# Side-chain swaps in a minibinder against a Meloidogyne BTB domain-containing protein

The target is a BTB domain-containing protein from Meloidogyne.

Target sequence: MDMFKHETFTDCVIEIGDEKINAHRSVLAQNSKVFYKMLEQEGMIEAQNGEIKIVDCSFECFRAMIEYFYSGEIDKIILKNSVIELFGIAHKYEVLNLMGICERFMISNIGN

Starting binder sequence: PTAQDRLRAIAKEFIEKIPAMDSDEEIFGYFKAFFDLYEENKDDPKLDKAEVKELLMQMYAALAAKLQ

Structure prediction before any mutation:
Amino acid sequence: MDMFKHETFTDCVIEIGDEKINAHRSVLAQNSKVFYKMLEQEGMIEAQNGEIKIVDCSFECFRAMIEYFYSGEIDKIILKNSVIELFGIAHKYEVLNLMGICERFMISNIGN
Amino acid sequence: PTAQDRLRAIAKEFIEKIPAMDSDEEIFGYFKAFFDLYEENKDDPKLDKAEVKELLMQMYAALAAKLQ
Repeated sequence: MDMFKHETFTDCVIEIGDEKINAHRSVLAQNSKVFYKMLEQEGMIEAQNGEIKIVDCSFECFRAMIEYFYSGEIDKIILKNSVIELFGIAHKYEVLNLMGICERFMISNIGN
Repeated sequence: PTAQDRLRAIAKEFIEKIPAMDSDEEIFGYFKAFFDLYEENKDDPKLDKAEVKELLMQMYAALAAKLQ
């Protein structure tokens, strides 16, 4: 978490509209097969430049997933307000543990 | 149709169609429709919440099976 918060030793930038997230390739690749393949292949622009463009999700939800990669925890406000979008993002990037967290949160809310 | 009937229909349609679904937007559109309908009706004392949980679990299980 500290390297993420302080943006130290980052080697990758994620662009979402006008917003940017500085991150670490190794962290992205360890948490998502989609990022692993994107950043591994030498012929891919993302692998060459360390630049990933995201066009179809909110910055806050995407940042929450990235923070989850570093901390193992998901922002509870994002879960409460945006669990369906977060679930879609986790599915798209094949982050199975986060998908499970979203599913369990949705189920727990039905009991309330 | 009741809210319960509509929730059952969403889950049934998703489970039947998910093996052939390729669109992430379509997939979580079903989850959004299901959850929105629940939220609109969550204070209805006639809503069987245990069944709603079961339906959602079935939708998730069908999605998880596709990802294998």

All structures and binding effects described here are computed predictions, not measurements.

## 1. Variant L56F

L56F is predicted to leave binding about level with the starting design, the initial baseline. On binder helix 3, Leu56 rests against the target's Met106, Ile107 and Ile110. Phenylalanine trades Ile110 for Glu103, apparently preserving comparable nonpolar contact. The swap is not kept.

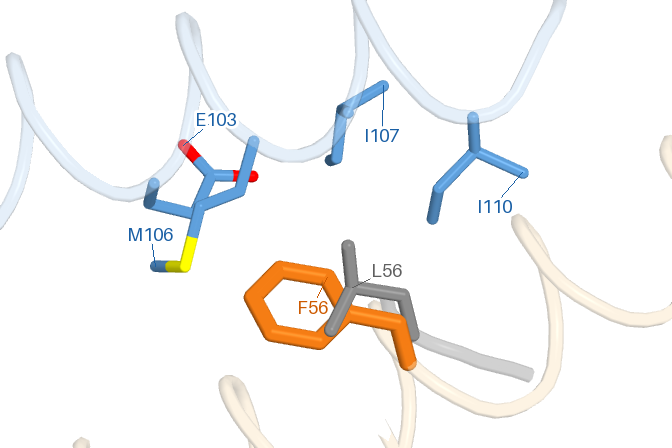
L56F, with the old side chain gray, the new one orange, and target Glu103, Met106, Ile107 and Ile110 blue. Here and below, any dashes link polar atoms that lie close in one sampled model; some don't hold up in repeat predictions, and the text doesn't count them.

## 2. Variant K49R

Following K49R, the target is expected to be bound about as well as by the baseline. Lys49, on binder helix 3, touches target Ile110. Arginine retains this contact, hydrogen-bonds to that residue's backbone and reaches target Gly111 and Asn112. These additions bring no evident advantage, and lysine stays.

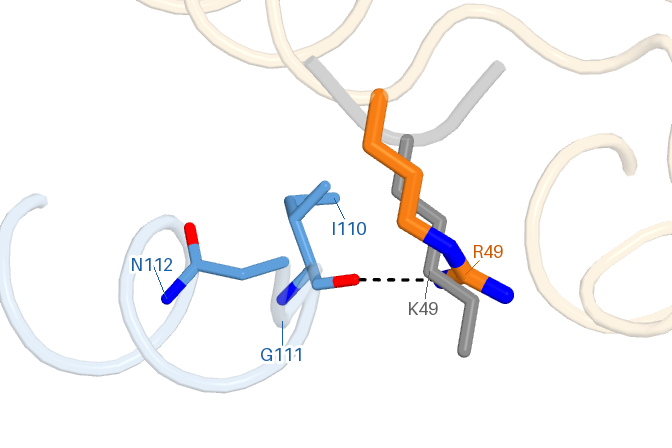
K49R beside target Ile110, Gly111 and Asn112.

## 3. Variant F28T+Y60N

The F28T+Y60N variant is modelled to bind about as strongly as the baseline, which stands. On binder helix 2, Phe28 covers target Gly88, whereas threonine only grazes Ile84 and Gly88. On helix 3, Tyr60 meets target Phe87 and Glu103, and asparagine retains only Glu103. A new contact between binder Asp24 and target Lys92 may offset these losses.

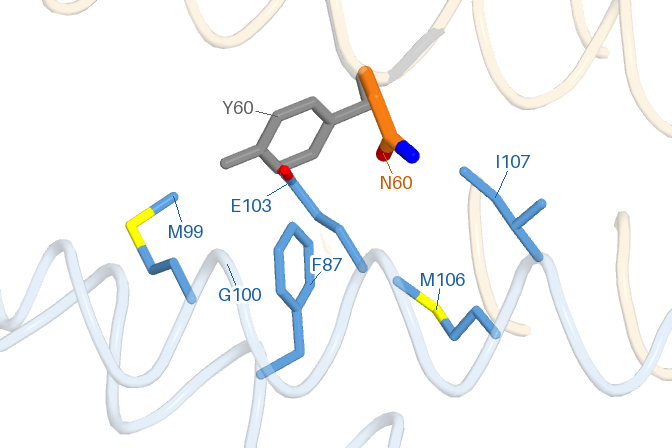
Y60N among target residues including Phe87 and Glu103.

## 4. Variant Y38A+V52Y

Given Y38A+V52Y, binding is expected to diminish. The binder's Tyr38 and Val52 both touch target Ile110, and Tyr38 hydrogen-bonds to the backbone of target Asn109 and Ile110. The variant cannot be placed reliably. Alanine cannot supply those bonds, and tyrosine may crowd position 52, so either swap could be responsible.

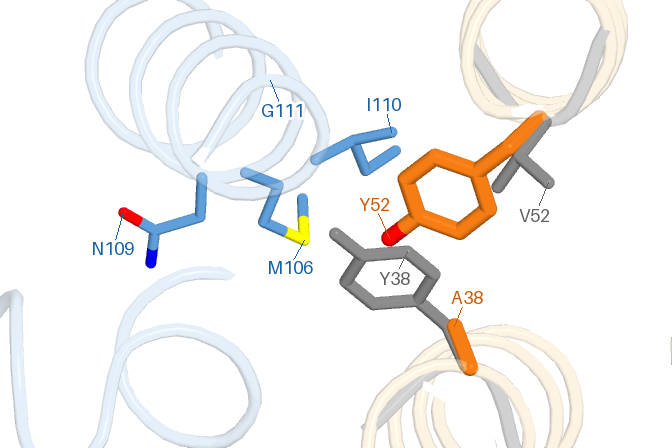
Y38A+V52Y laid onto the baseline pose, near target Asn109 and Ile110.

## 5. Variant L63Y

L63Y is expected to lower affinity for the target. Leu63, on binder helix 3, sits against target Phe87 and His91. No dependable arrangement emerges with tyrosine, whose long, rigid ring may not fit beside these target rings.

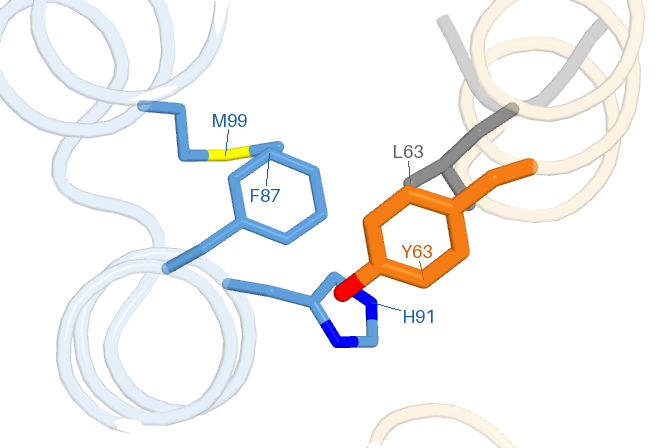
L63Y beside target Phe87, His91 and Met99.

## 6. Variant K53Y+L67Y

According to the prediction, K53Y+L67Y makes the binder worse at holding the target. Along binder helix 3, Lys53 lies across target Ile107 and Ile110, while Leu67 meets target His91 and Met99. The variant's placement is uncertain. A bulky ring may suit either site poorly, but the effects cannot be separated.

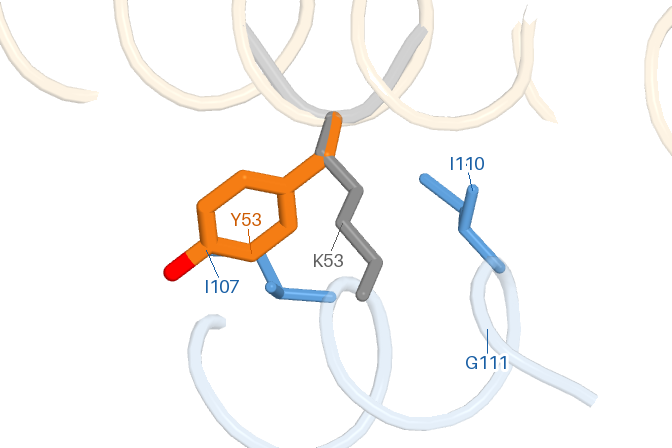
K53Y laid onto the baseline pose, near target Ile107, Ile110 and Gly111.

## 7. Variant L63N

L63N leaves predicted binding essentially unchanged and is not kept. Asparagine replaces leucine's packing against target Phe87 and His91 with a hydrogen bond to His91, while binder Tyr60 gains contact with target Met106 and Ile107. Together with L63Y, this suggests that position 63 tolerates polarity more readily than bulk.

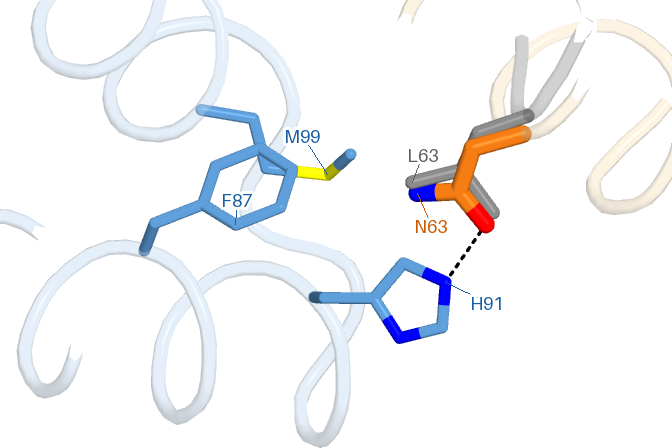
L63N beside target Phe87, His91 and Met99.

## 8. Variant F28L+L56Q

Following F28L+L56Q, the target is predicted to be bound less well than by the baseline. Binder Phe28 normally covers target Gly88, and binder Leu56 meets target Met106, Ile107 and Ile110; the new contacts are unresolved. A polar amide facing that hydrophobic patch is a plausible cost, though F28L may contribute.

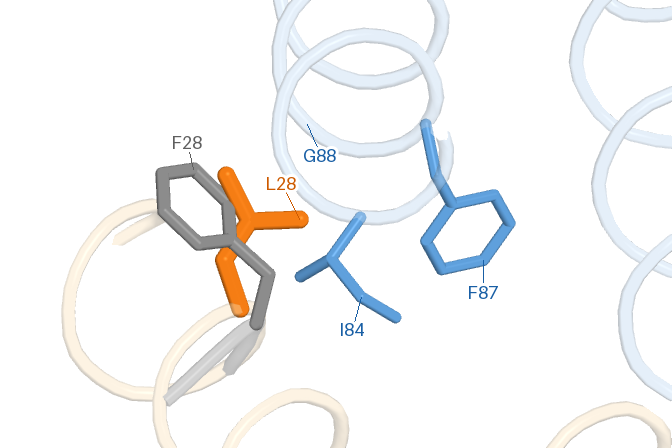
F28L laid onto the baseline pose, near target Ile84, Phe87 and Gly88.

## 9. Variant L56I

The L56I variant is computed to bind more weakly than the baseline. Leucine's fit against target Met106, Ile107 and Ile110 gives way to an uncertain placement. Since phenylalanine is tolerated and isoleucine is also hydrophobic, the difficulty may be isoleucine's branching next to the backbone.

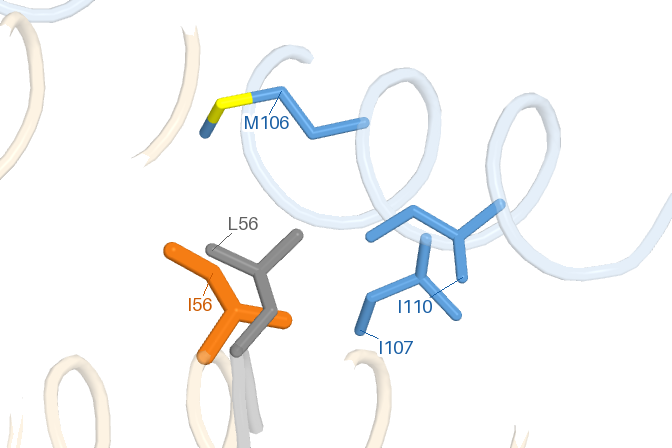
L56I beside target Met106, Ile107 and Ile110.

## 10. Variant D24Y+K49M

Given D24Y+K49M, weaker binding is expected. Asp24, on binder helix 2, hydrogen-bonds to target His91, and binder Lys49 touches target Ile110. Both swaps remove a charge, and tyrosine may disrupt the histidine bond, but without a trustworthy structure the cause remains open.

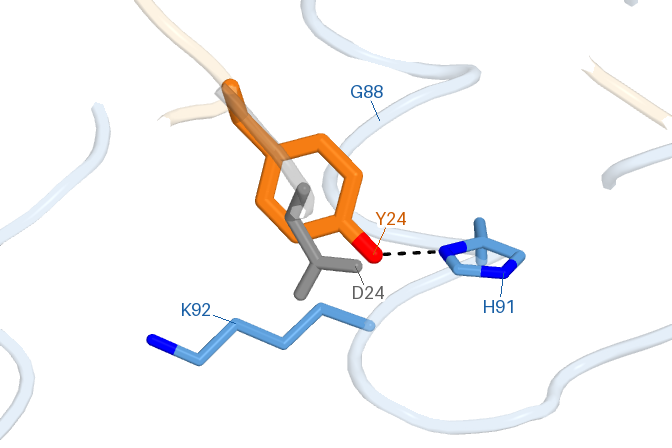
D24Y beside target Gly88, His91 and Lys92.

## 11. Variant V52W+K53W

V52W+K53W is expected to lower affinity. The binder's Val52 and Lys53 both meet target Ile110, with the lysine also reaching Ile107. Adjacent tryptophans may overfill this space, although their contacts cannot be assigned with confidence.

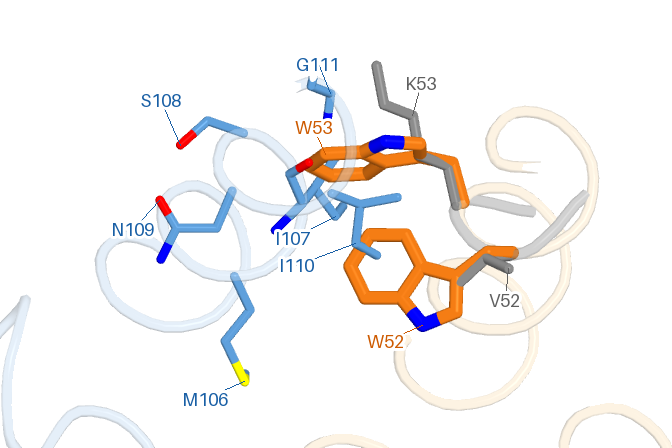
V52W+K53W laid onto the baseline pose, along target Met106 through Gly111.

## 12. Variant F35L+K53Y

According to the prediction, F35L+K53Y loosens the binder's hold. Phe35, on binder helix 2, contacts target Met106 and Asn109, and binder Lys53 contacts target Ile107 and Ile110. The variant has no reliable placement. K53Y also appears in variant 6, which casts suspicion on that tyrosine without isolating it.

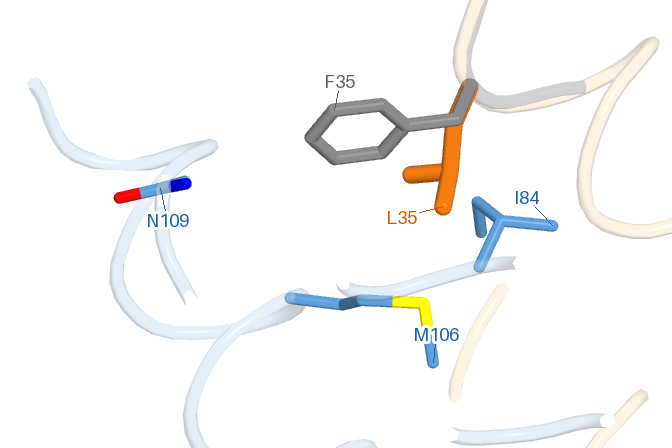
F35L laid onto the baseline pose, near target Ile84, Met106 and Asn109.

## 13. Variant Y60N

Y60N alone leaves predicted binding about the same. As in variant 3, asparagine keeps contact with target Glu103 and gives up Phe87, suggesting that tyrosine offers little net benefit here. The starting design remains the baseline.

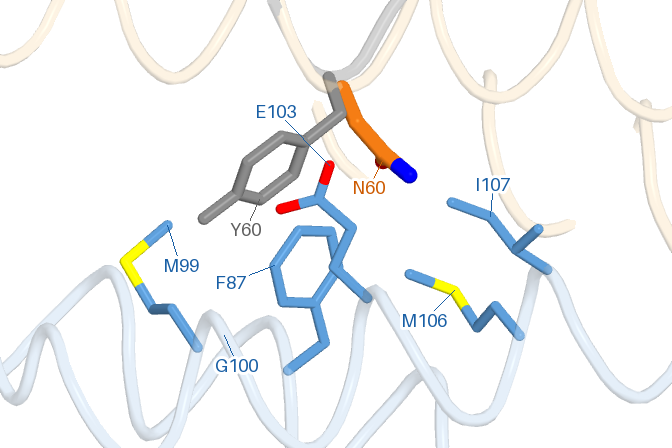
Y60N with target Phe87, Glu103 and neighbouring residues.

## 14. Variant F35M+A64R

Following F35M+A64R, the target is predicted to be bound far better than by the baseline. Binder Met35 keeps phenylalanine's contact with target Met106 and exchanges Asn109 for Ile84, so its flexible chain may fit this nonpolar surface better. On binder helix 3, Ala64 has no steady contact, and arginine only brushes target Leu96. Binder Tyr60 also gains a hydrogen bond to the backbone of target Gly100. Neither swap can be credited alone, and both enter the new baseline.

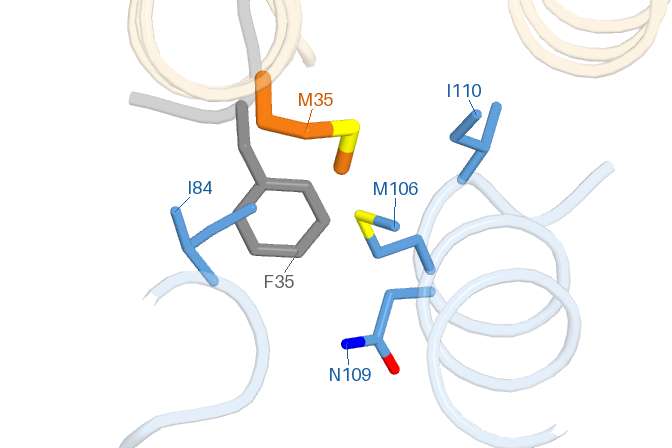
F35M beside target Ile84, Met106, Asn109 and Ile110.

## 15. Variant K17N+A20S

The K17N+A20S variant is modelled to bind about as strongly as the baseline. Both positions lie on binder helix 1 and lack persistent target contact before and after, which probably explains the result. Neither swap is kept.

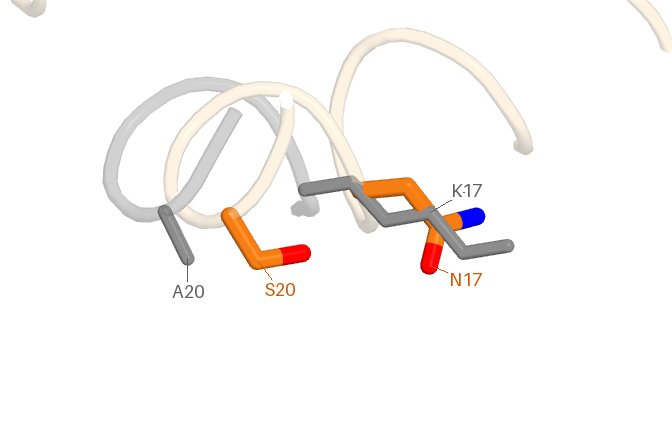
K17N+A20S, with no target residue close enough to draw.

## 16. Variant K53R+L67M

Given K53R+L67M, binding is expected to improve. Binder Arg53 preserves lysine's contacts with target Ile107 and Ile110, while its hydrogen bond moves from the backbone of Gly111 to that of Ile110. Binder Met67 keeps leucine's contacts with target His91 and Met99 and adds Leu96.

Meanwhile, binder Tyr38's hydrogen bond and binder Lys49's contact shift from target Ile110 to Gly111. The gain may reflect a better fit to this loop, wider nonpolar contact at position 67, or both. The pair joins the baseline.

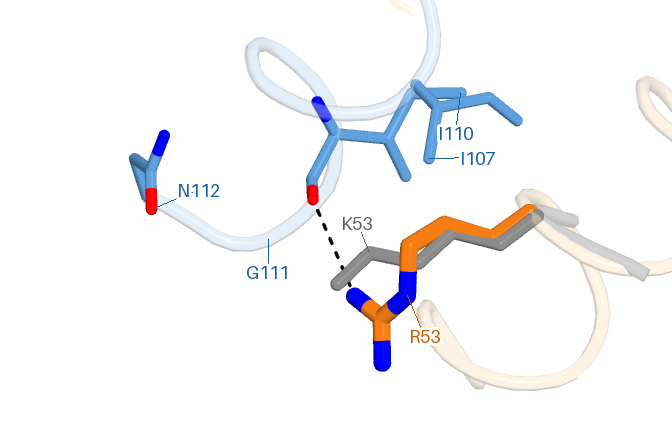
K53R beside target Ile107, Ile110, Gly111 and Asn112.

## 17. Variant M35E

M35E is expected to lower affinity sharply. In the baseline, binder Met35 touches target Ile84, Met106 and Ile110, whereas glutamate retains only Ile84. Binder Phe31 loses target Phe87, and binder Tyr60 loses target Met99 and its bond to Gly100. Placing a charge against this hydrophobic surface probably costs much more than a new salt bridge between binder Arg64 and target Glu103 returns. Methionine stays.

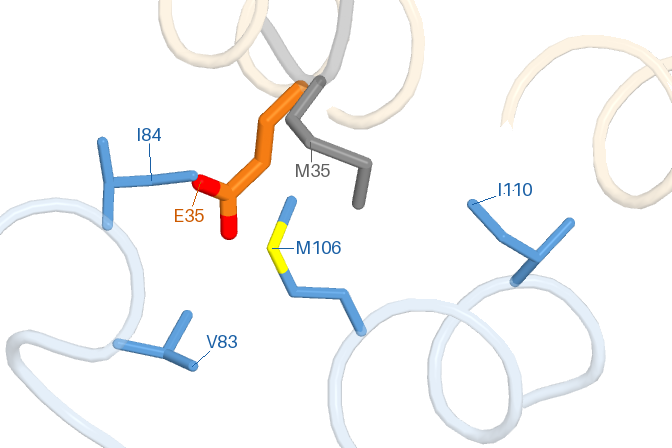
M35E beside target Val83, Ile84, Met106 and Ile110.

## 18. Variant D24N+R53L

According to the prediction, D24N+R53L makes the binder far worse at holding the target. Binder Asp24 only skims target His91 and Lys92, while asparagine hydrogen-bonds to His91 and the Gly88 backbone. Binder Leu53 keeps target Ile107 but loses arginine's packing and backbone bond at Ile110. The binder also loses Tyr38's bond and Lys49's contact with target Gly111, and Leu56's contact with target Ile107. Release of the target loop seems the likelier cause, though neither swap is isolated. Both are discarded.

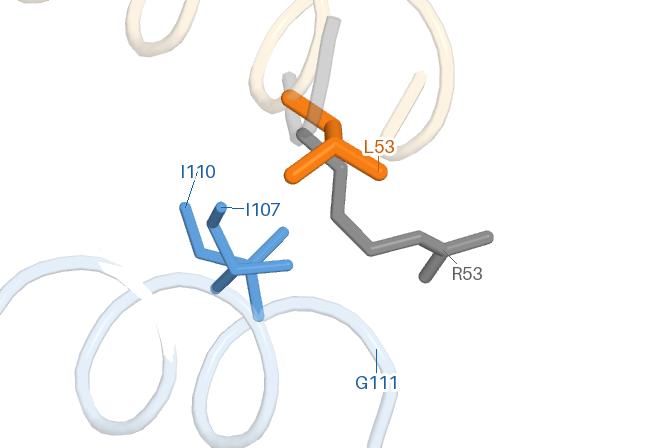
R53L beside target Ile107, Ile110 and Gly111.

## 19. Variant Y60F

Y60F strengthens predicted binding and is carried forward. Binder Tyr60 contacts target Phe87, Met99 and Glu103 and hydrogen-bonds to the Gly100 backbone. Phenylalanine gives up Met99 and that bond but gains Met106 and Ile107, suggesting that the ring settles better into the hydrophobic patch without its hydroxyl. Binder Leu56 gains target Ile110, binder Arg64 leaves target Leu96 for a salt bridge with Glu103, and binder Leu63 loses target Met99.

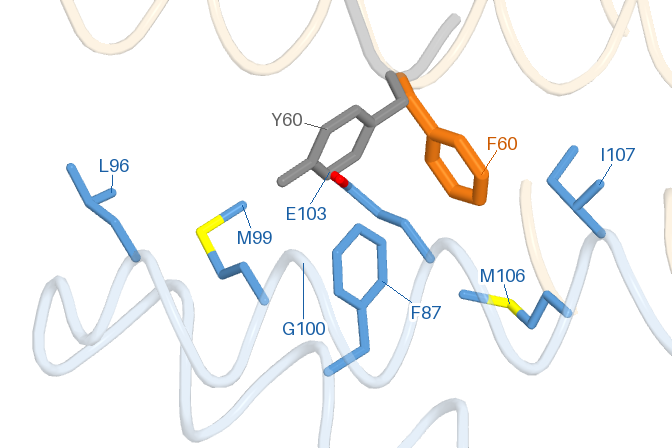
Y60F among target residues including Phe87, Gly100, Glu103, Met106 and Ile107.

## What the target wants from a binder

The best design carries F35M+K53R+Y60F+A64R+L67M. It is predicted to bind far better than the start, with a confidently modelled interface.

Final binder sequence: PTAQDRLRAIAKEFIEKIPAMDSDEEIFGYFKAFMDLYEENKDDPKLDKAEVRELLMQMFAALRAKMQ

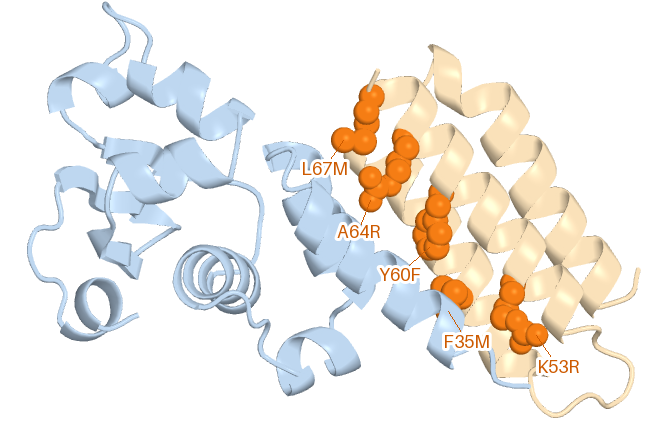
The final complex, with the target pale blue, the binder pale orange and side chains that differ from the start as orange spheres.

The predictions favor a nonpolar centre, with binder Met35, Leu56 and Phe60 covering target Phe87, Met106, Ile107 and Ile110, supported by binder Phe31, Val52 and Met57. At one edge, binder Tyr38 and Arg53 combine packing with hydrogen bonds to the backbone of the target's Ile110–Gly111 loop. At the other, binder Phe28, Leu63 and Met67 surround target His91, and binder Arg64 pairs with target Glu103.

In the binder, the predictions argue against glutamate at position 35, isoleucine at 56 and tyrosine at 63. Paired swaps suggest, less firmly, keeping Tyr38, avoiding aromatic bulk at 52 and 53, and giving position 53 a long, flexible side chain that can donate a hydrogen bond.